# Mutating a nanobody against an HK97 gp10 family phage protein

Target, an HK97 gp10 family phage protein from Megamonas (possibly one domain of it): MSKFTIEDFIGRLNEVQKLLPDEAEKVMQTGTNKMKKAIEKRTPITGKNHKNKLRYSWKKRVTGASINTLRGEIYSKAPHFHLVERGHIKLNRKGEPIGFVQGKFFKEKAIDENIDDIKSDMKEKLLRRIKRKLRG

Starting nanobody, numbered sequentially along the chain: EVQLVESGGGLVQAGGSLRLSCAASGSTSSVLQRRWYRQAPGKQRELVASILILDITEYVDSVKGRFTISRDNAENTLYLQMNSLKPEDTAVYYCWDRRAGPNNPRYWGQGTQVTVSS

The structures and binding effects described here were all predicted, and none was measured.

## Round 1: Asp55 to Gln

Asp55, in the binder's CDR2, only grazed the target's Arg12. Following its mutation to Gln, the binder was predicted to bind about as strongly as before, and the starting design remained the parent sequence. Gln55 made no lasting contact, which suggested that this acidic side chain had contributed little.

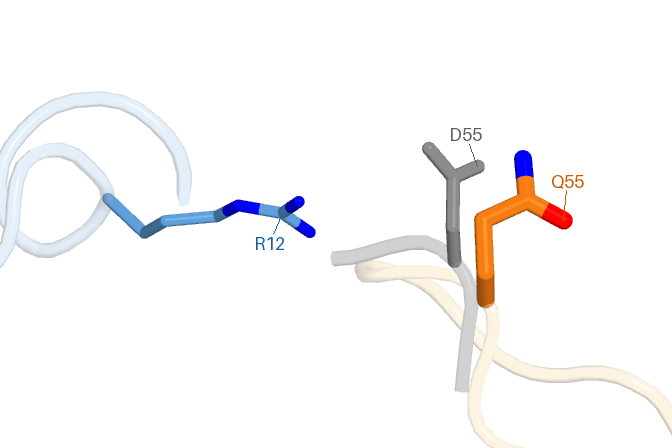
Asp55 to Gln near Arg12, with the old side chain gray, the new one orange and target residues blue. These views use one predicted model apiece and draw its polar contacts as dashes; only those that persist from model to model count as bonds in the text.

## Round 2: Ile53 to Ala

Ile53 in CDR2 rested against the target's Val16, Leu19, Leu20 and Ile130. With Ala in place, modelled binding was far worse, and Ile was kept. The variant had no reliable docking position. A lone methyl group probably could not cover this hydrophobic patch.

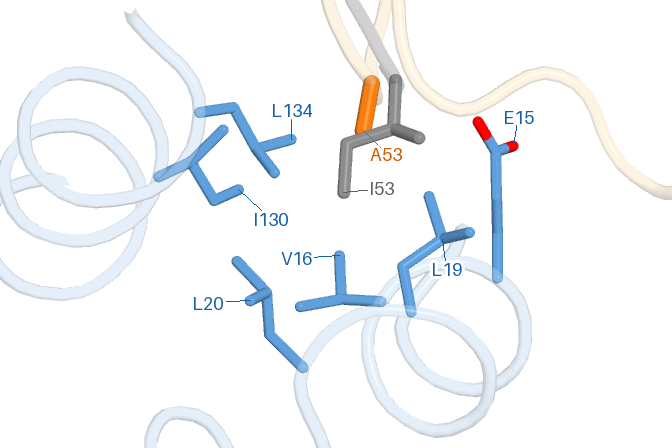
Ile53 to Ala, with target Val16, Leu19, Leu20 and Ile130.

## Round 3: Arg35 to Ser

The binder's Arg35, in CDR1, hydrogen-bonded to the backbone of target Gly136. The predicted verdict on Ser was little change, so the parent sequence stood. Ser35 made no persistent contact, implying that the bond to the end of the target chain was dispensable.

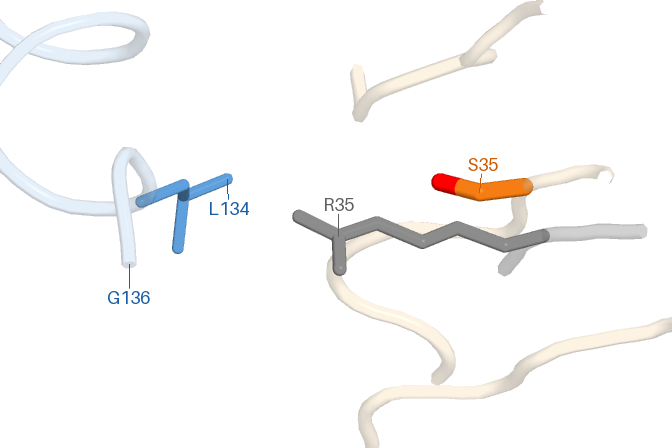
Arg35 to Ser, with target Leu134 and Gly136.

## Round 4: Ile53 to Asn

Asn replaced the binder's Ile53, which touched target Val16, Leu19, Leu20 and Ile130. Afterwards, predicted binding was much weaker, and the mutation was dropped. No dependable complex emerged. Asn is nearer to Ile in size than Ala is, but its amide likely paid to shed water without finding polar partners.

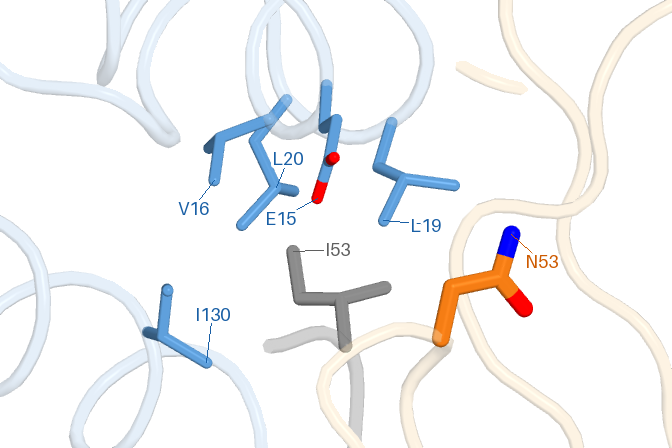
Ile53 to Asn, with target Val16, Leu19, Leu20 and Ile130.

## Round 5: Ser30 to Tyr

Ser30 in CDR1 brushed the target's Leu19. With Tyr there, the binder was expected to bind about equally well, and Ser stayed. The ring settled against Leu19, but this added contact brought no evident benefit.

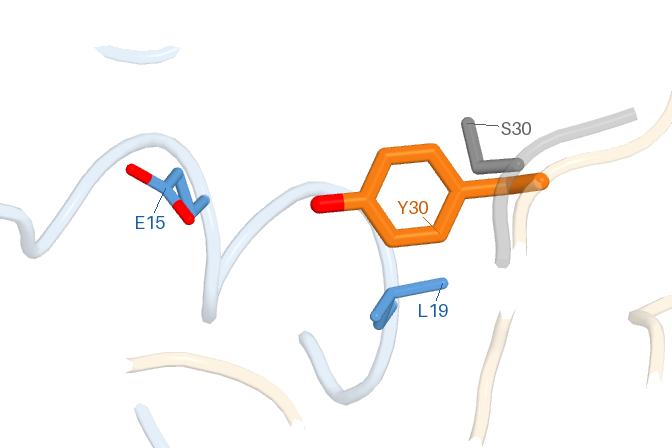
Ser30 to Tyr, with target Glu15 and Leu19.

## Round 6: Leu54 to Met

Leu54 in CDR2 lay against target Arg12, Glu15, Val16 and Ile130. Computed binding held steady with Met, leaving the parent sequence unchanged. Met54 kept Arg12 and Val16, reached Ile10 and formed a backbone hydrogen bond to Arg12, while losing Glu15 and Ile130. The gains and losses may have cancelled.

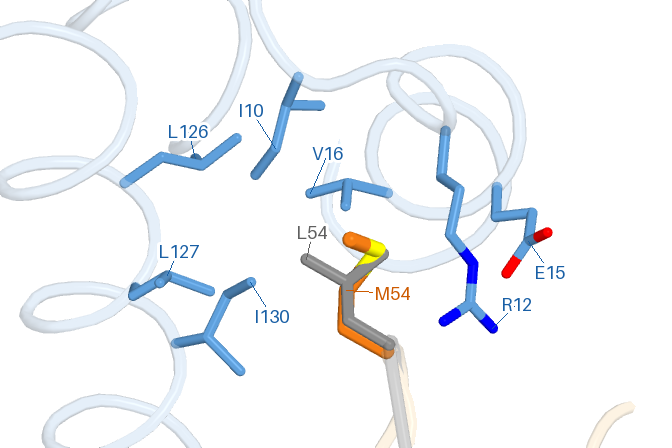
Leu54 to Met, with target Ile10, Arg12, Glu15, Val16 and Ile130.

## Round 7: Ser30 to Leu

The binder's Ser30, only marginally in contact with target Leu19, became Leu. Following this mutation, the binder was predicted to bind more weakly, so Ser was retained. Its placement on the target became uncertain, and the contacts did not explain why Leu fared worse than the larger Tyr.

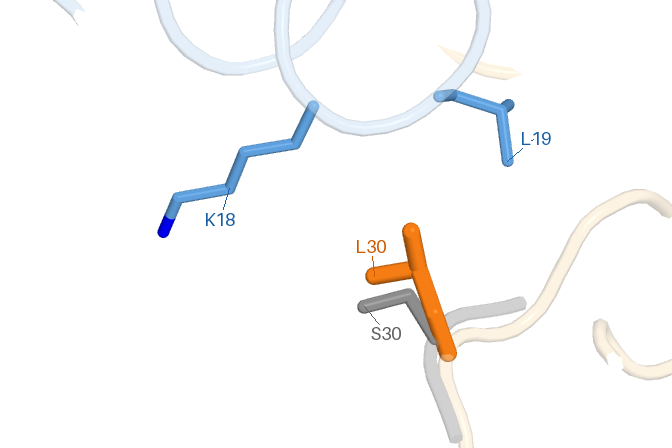
Ser30 to Leu, with target Lys18 and Leu19.

## Round 8: Ala100 to Lys

Ala100 in CDR3 had no consistent contact with the target. With Lys in place, modelled binding was better, and this variant became the parent sequence. Lys100 lay against target Leu19 and hydrogen-bonded to its backbone. Reach probably mattered, since lysine offers a hydrocarbon stem for packing and an amine for a backbone carbonyl.

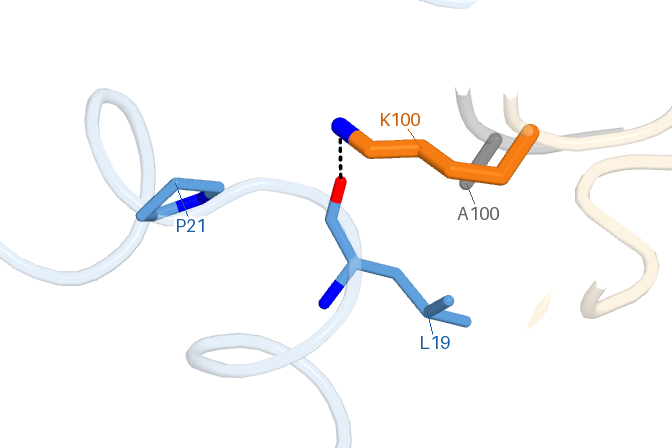
Ala100 to Lys, with target Leu19 and Pro21.

## Round 9: Ile53 to Leu

The binder's Ile53 still touched target Val16, Leu19, Leu20 and Ile130. The prediction for Leu was essentially unchanged binding, and Ile stayed. Leu53 kept all of these except Ile130. Set beside Ala and Asn, this suggested that nonpolar bulk mattered more than exact branching.

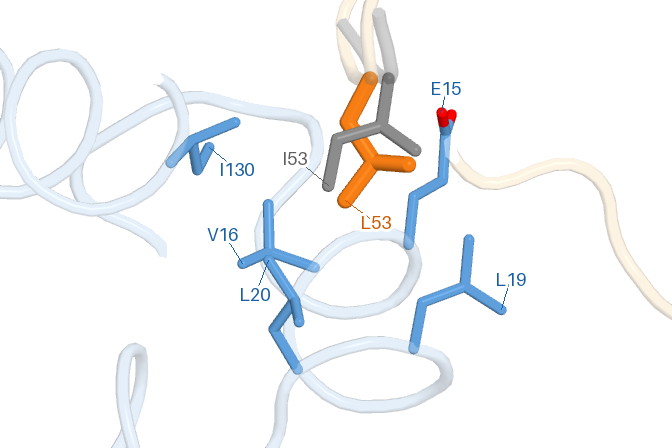
Ile53 to Leu, with target Val16, Leu19, Leu20 and Ile130.

## Round 10: Ser30 to Val

Val replaced the binder's Ser30 at the fringe of target Leu19. Predicted binding then weakened, and the mutation was discarded. As with Leu, no convincing pose was found. Branched aliphatic residues may have disturbed CDR1 in a way Tyr did not, though the contacts could not show this.

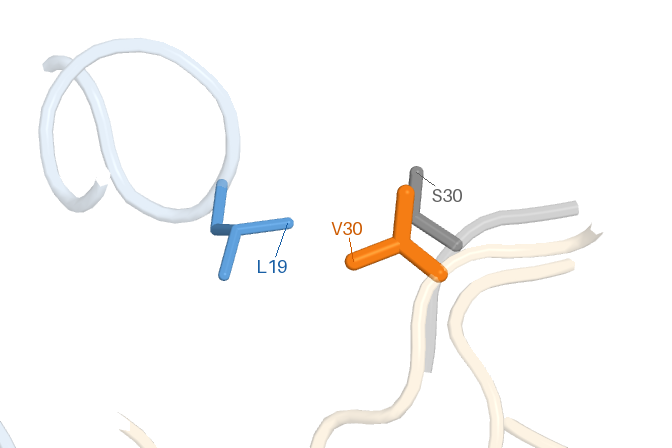
Ser30 to Val beside target Leu19.

## Round 11: Leu54 to Phe

In the current parent sequence, Leu54 contacted target Arg12, Val16 and Ile130. With Phe there, the binder was expected to bind far worse, so Leu remained. The complex could not be modelled with confidence. A rigid ring was perhaps too broad for a space that accepted flexible Met.

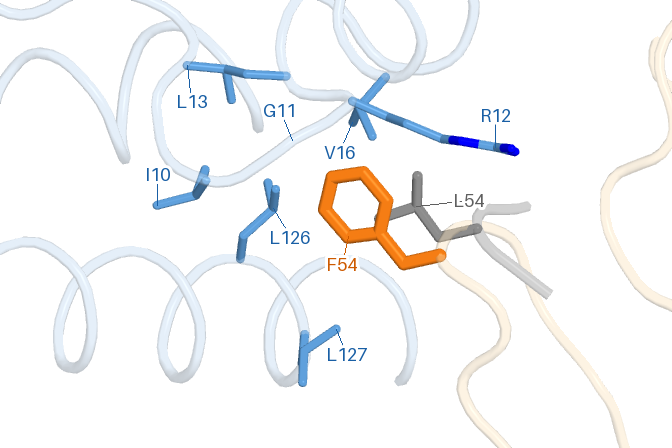
Leu54 to Phe, with target Ile10, Arg12, Val16 and Leu127.

## Round 12: Gln33 to Tyr

Gln33 in CDR1 hydrogen-bonded to the backbone of target Leu134. The computed verdict on Tyr was a large loss of binding, and Gln was kept. The variant lacked a trustworthy pose. Tyr likely could not put a donor where the amide had been, and may also have crowded the target.

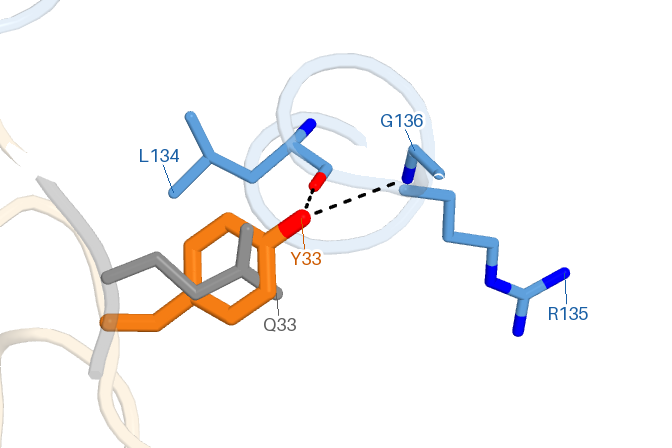
Gln33 to Tyr, with target Leu134, Arg135 and Gly136.

## Round 13: Leu52 to Trp

Leu52 in CDR2 leaned on target Lys131 and Leu134. Following mutation to Trp, predicted binding was much weaker, and the parent sequence stood. No credible docking remained, possibly because the indole was too bulky to sit against this helix.

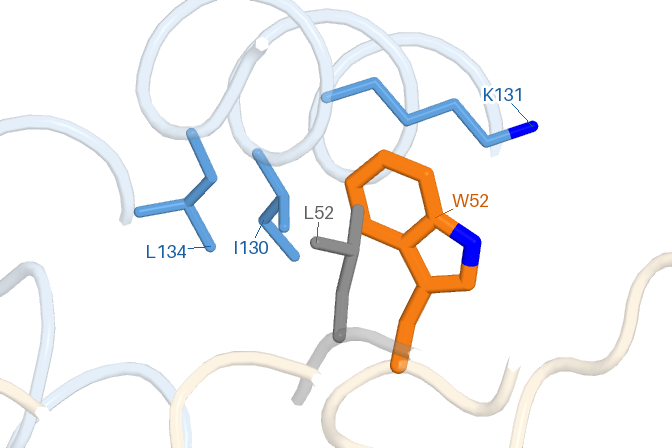
Leu52 to Trp, with target Ile130, Lys131 and Leu134.

## Round 14: Ile56 to Arg

Ile56 in CDR2 covered target Leu127, Ile130 and Lys131. With Arg in place, modelled binding was far worse, and Ile was retained. The pose became unreliable. Arg presumably brought charge onto a nonpolar surface and risked repulsion from Lys131.

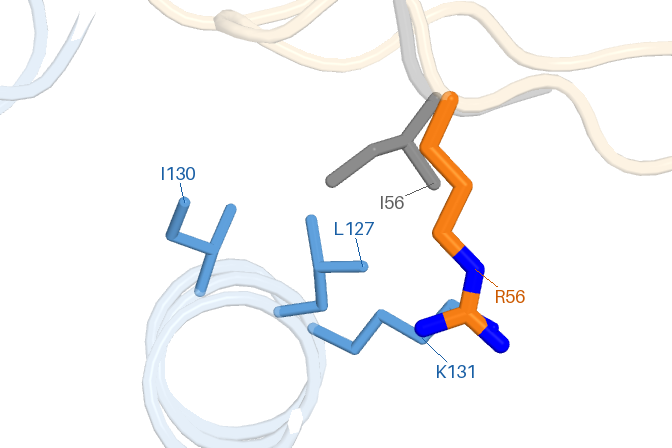
Ile56 to Arg, overlaid on the parent pose, with target Leu127, Ile130 and Lys131.

## Round 15: Leu54 to Ile

The binder's Leu54 touched target Arg12, Val16 and Ile130. Computed binding improved with Ile, which entered the parent sequence. Ile54 gave up Ile130 but contacted Ile10, Arg12, Glu15 and Val16, and made a backbone hydrogen bond to Arg12. Met had formed that bond without benefit, so Ile's compact, beta-branched shape may have made the difference.

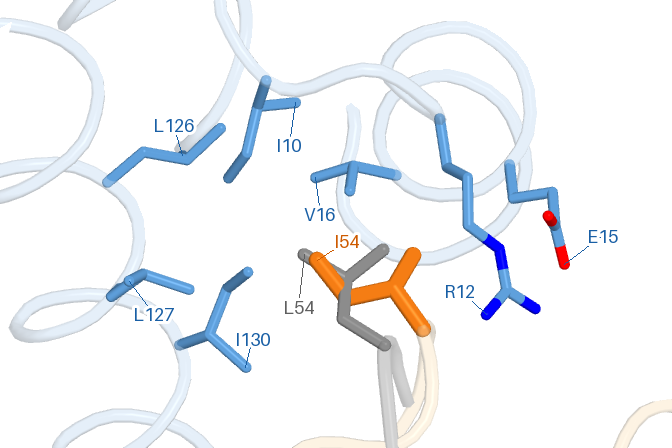
Leu54 to Ile, with target Ile10, Arg12, Glu15, Val16 and Ile130.

## Round 16: Leu52 to Met

The binder's Leu52, resting on target Lys131 and Leu134, became Met. Afterwards, the binder was predicted to bind more strongly, and Met was carried forward. It touched the same residues, while binder Arg35 gained a hydrogen bond to the Leu134 backbone. Unlike Trp, a slim, flexible chain may have let the surfaces settle together.

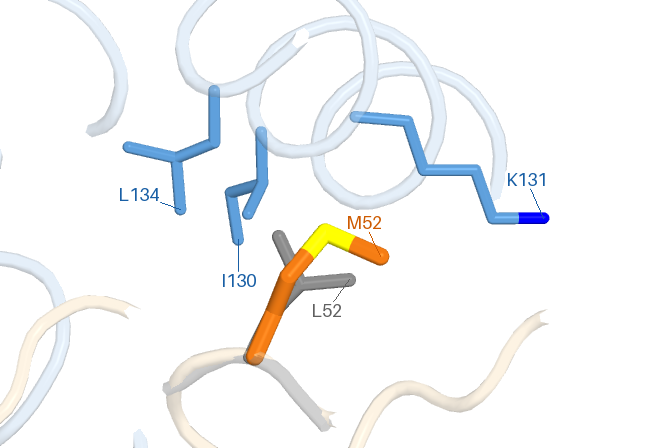
Leu52 to Met, with target Ile130, Lys131 and Leu134.

## Round 17: Asn104 to Phe

Asn104 in CDR3 made no regular target contact. With Phe there, the binder was expected to bind worse, and Asn stayed. Phe104 reached target Leu20, Lys133 and Leu134, and the binder's Met52, Ile53 and Ile54 picked up Ile130, Glu15 and Leu127, respectively. However, Arg35 lost its bonds to Leu134 and Gly136, and Met52 lost Lys131. Since Arg35 had earlier seemed dispensable, a broader shift in fit may have been responsible.

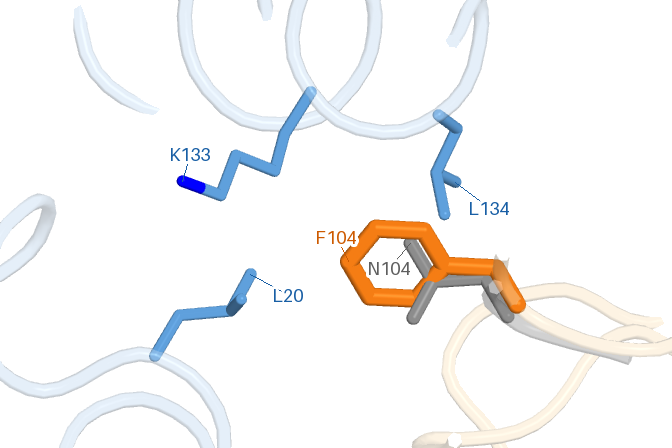
Asn104 to Phe, with the old binder overlaid on the new pose beside target Leu20, Lys133 and Leu134.

## Round 18: Thr57 to Ile and Pro105 to Leu

Neither Thr57 in CDR2 nor Pro105 in CDR3 consistently touched the target. The predicted verdict on mutating them together to Ile and Leu was improved binding, and both were kept. Neither new residue made a lasting contact, and binder Ile54 lost target Ile10. The contacts left the gain unexplained, and neither mutation could be credited alone.

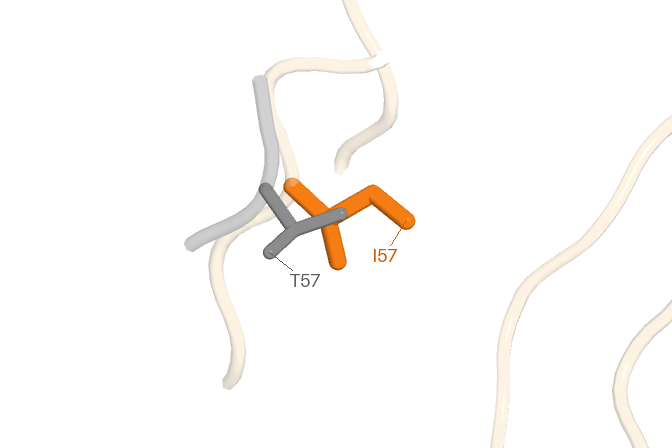
Thr57 to Ile, with no target residue near enough to be drawn.

## The resulting design

The best design carried Met52, Ile54, Ile57, Lys100 and Leu105. It was predicted to bind far better than the start, with moderate confidence in its interface.

Its sequence: EVQLVESGGGLVQAGGSLRLSCAASGSTSSVLQRRWYRQAPGKQRELVASIMIIDIIEYVDSVKGRFTISRDNAENTLYLQMNSLKPEDTAVYYCWDRRKGPNNLRYWGQGTQVTVSS

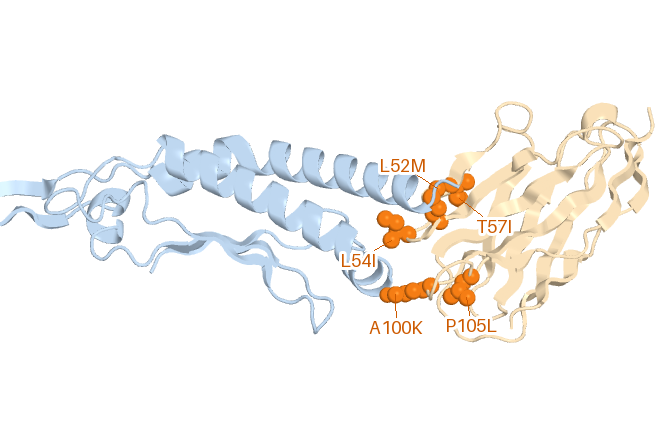
The final complex, with the target pale blue, the binder pale orange and mutated side chains as orange spheres.

## What the predictions favored

The predictions favored aliphatic CDR2 side chains on the target's helical patch of Val16, Leu19, Leu20, Leu127, Ile130 and Leu134. Binder position 53 needed Ile or Leu, position 54 did best with Ile, position 52 did best with Met, and Ile56 was worth preserving. Leu32, never mutated, also contacted this patch.

Around that core, the favored design hydrogen-bonded to the target's backbone. Binder Gln33, Arg35 and Arg98 reached Leu134, with Arg35 also reaching Gly136. Lys100 finally bonded to Lys18 while still lying against Leu19. Binder Asp55 ended in a salt bridge with target Arg12, though it had been replaceable earlier, and framework Arg71 sat near that same positive charge, a possible liability left untested. Ile57 and Leu105 were supported only as a pair.

The predictions disfavored the aromatics tried at binder positions 33, 52, 54 and 104, small or polar residues at 53, positive charge at 56, and Leu or Val at 30. Well-fitting side chains appeared to matter more than additional contacts.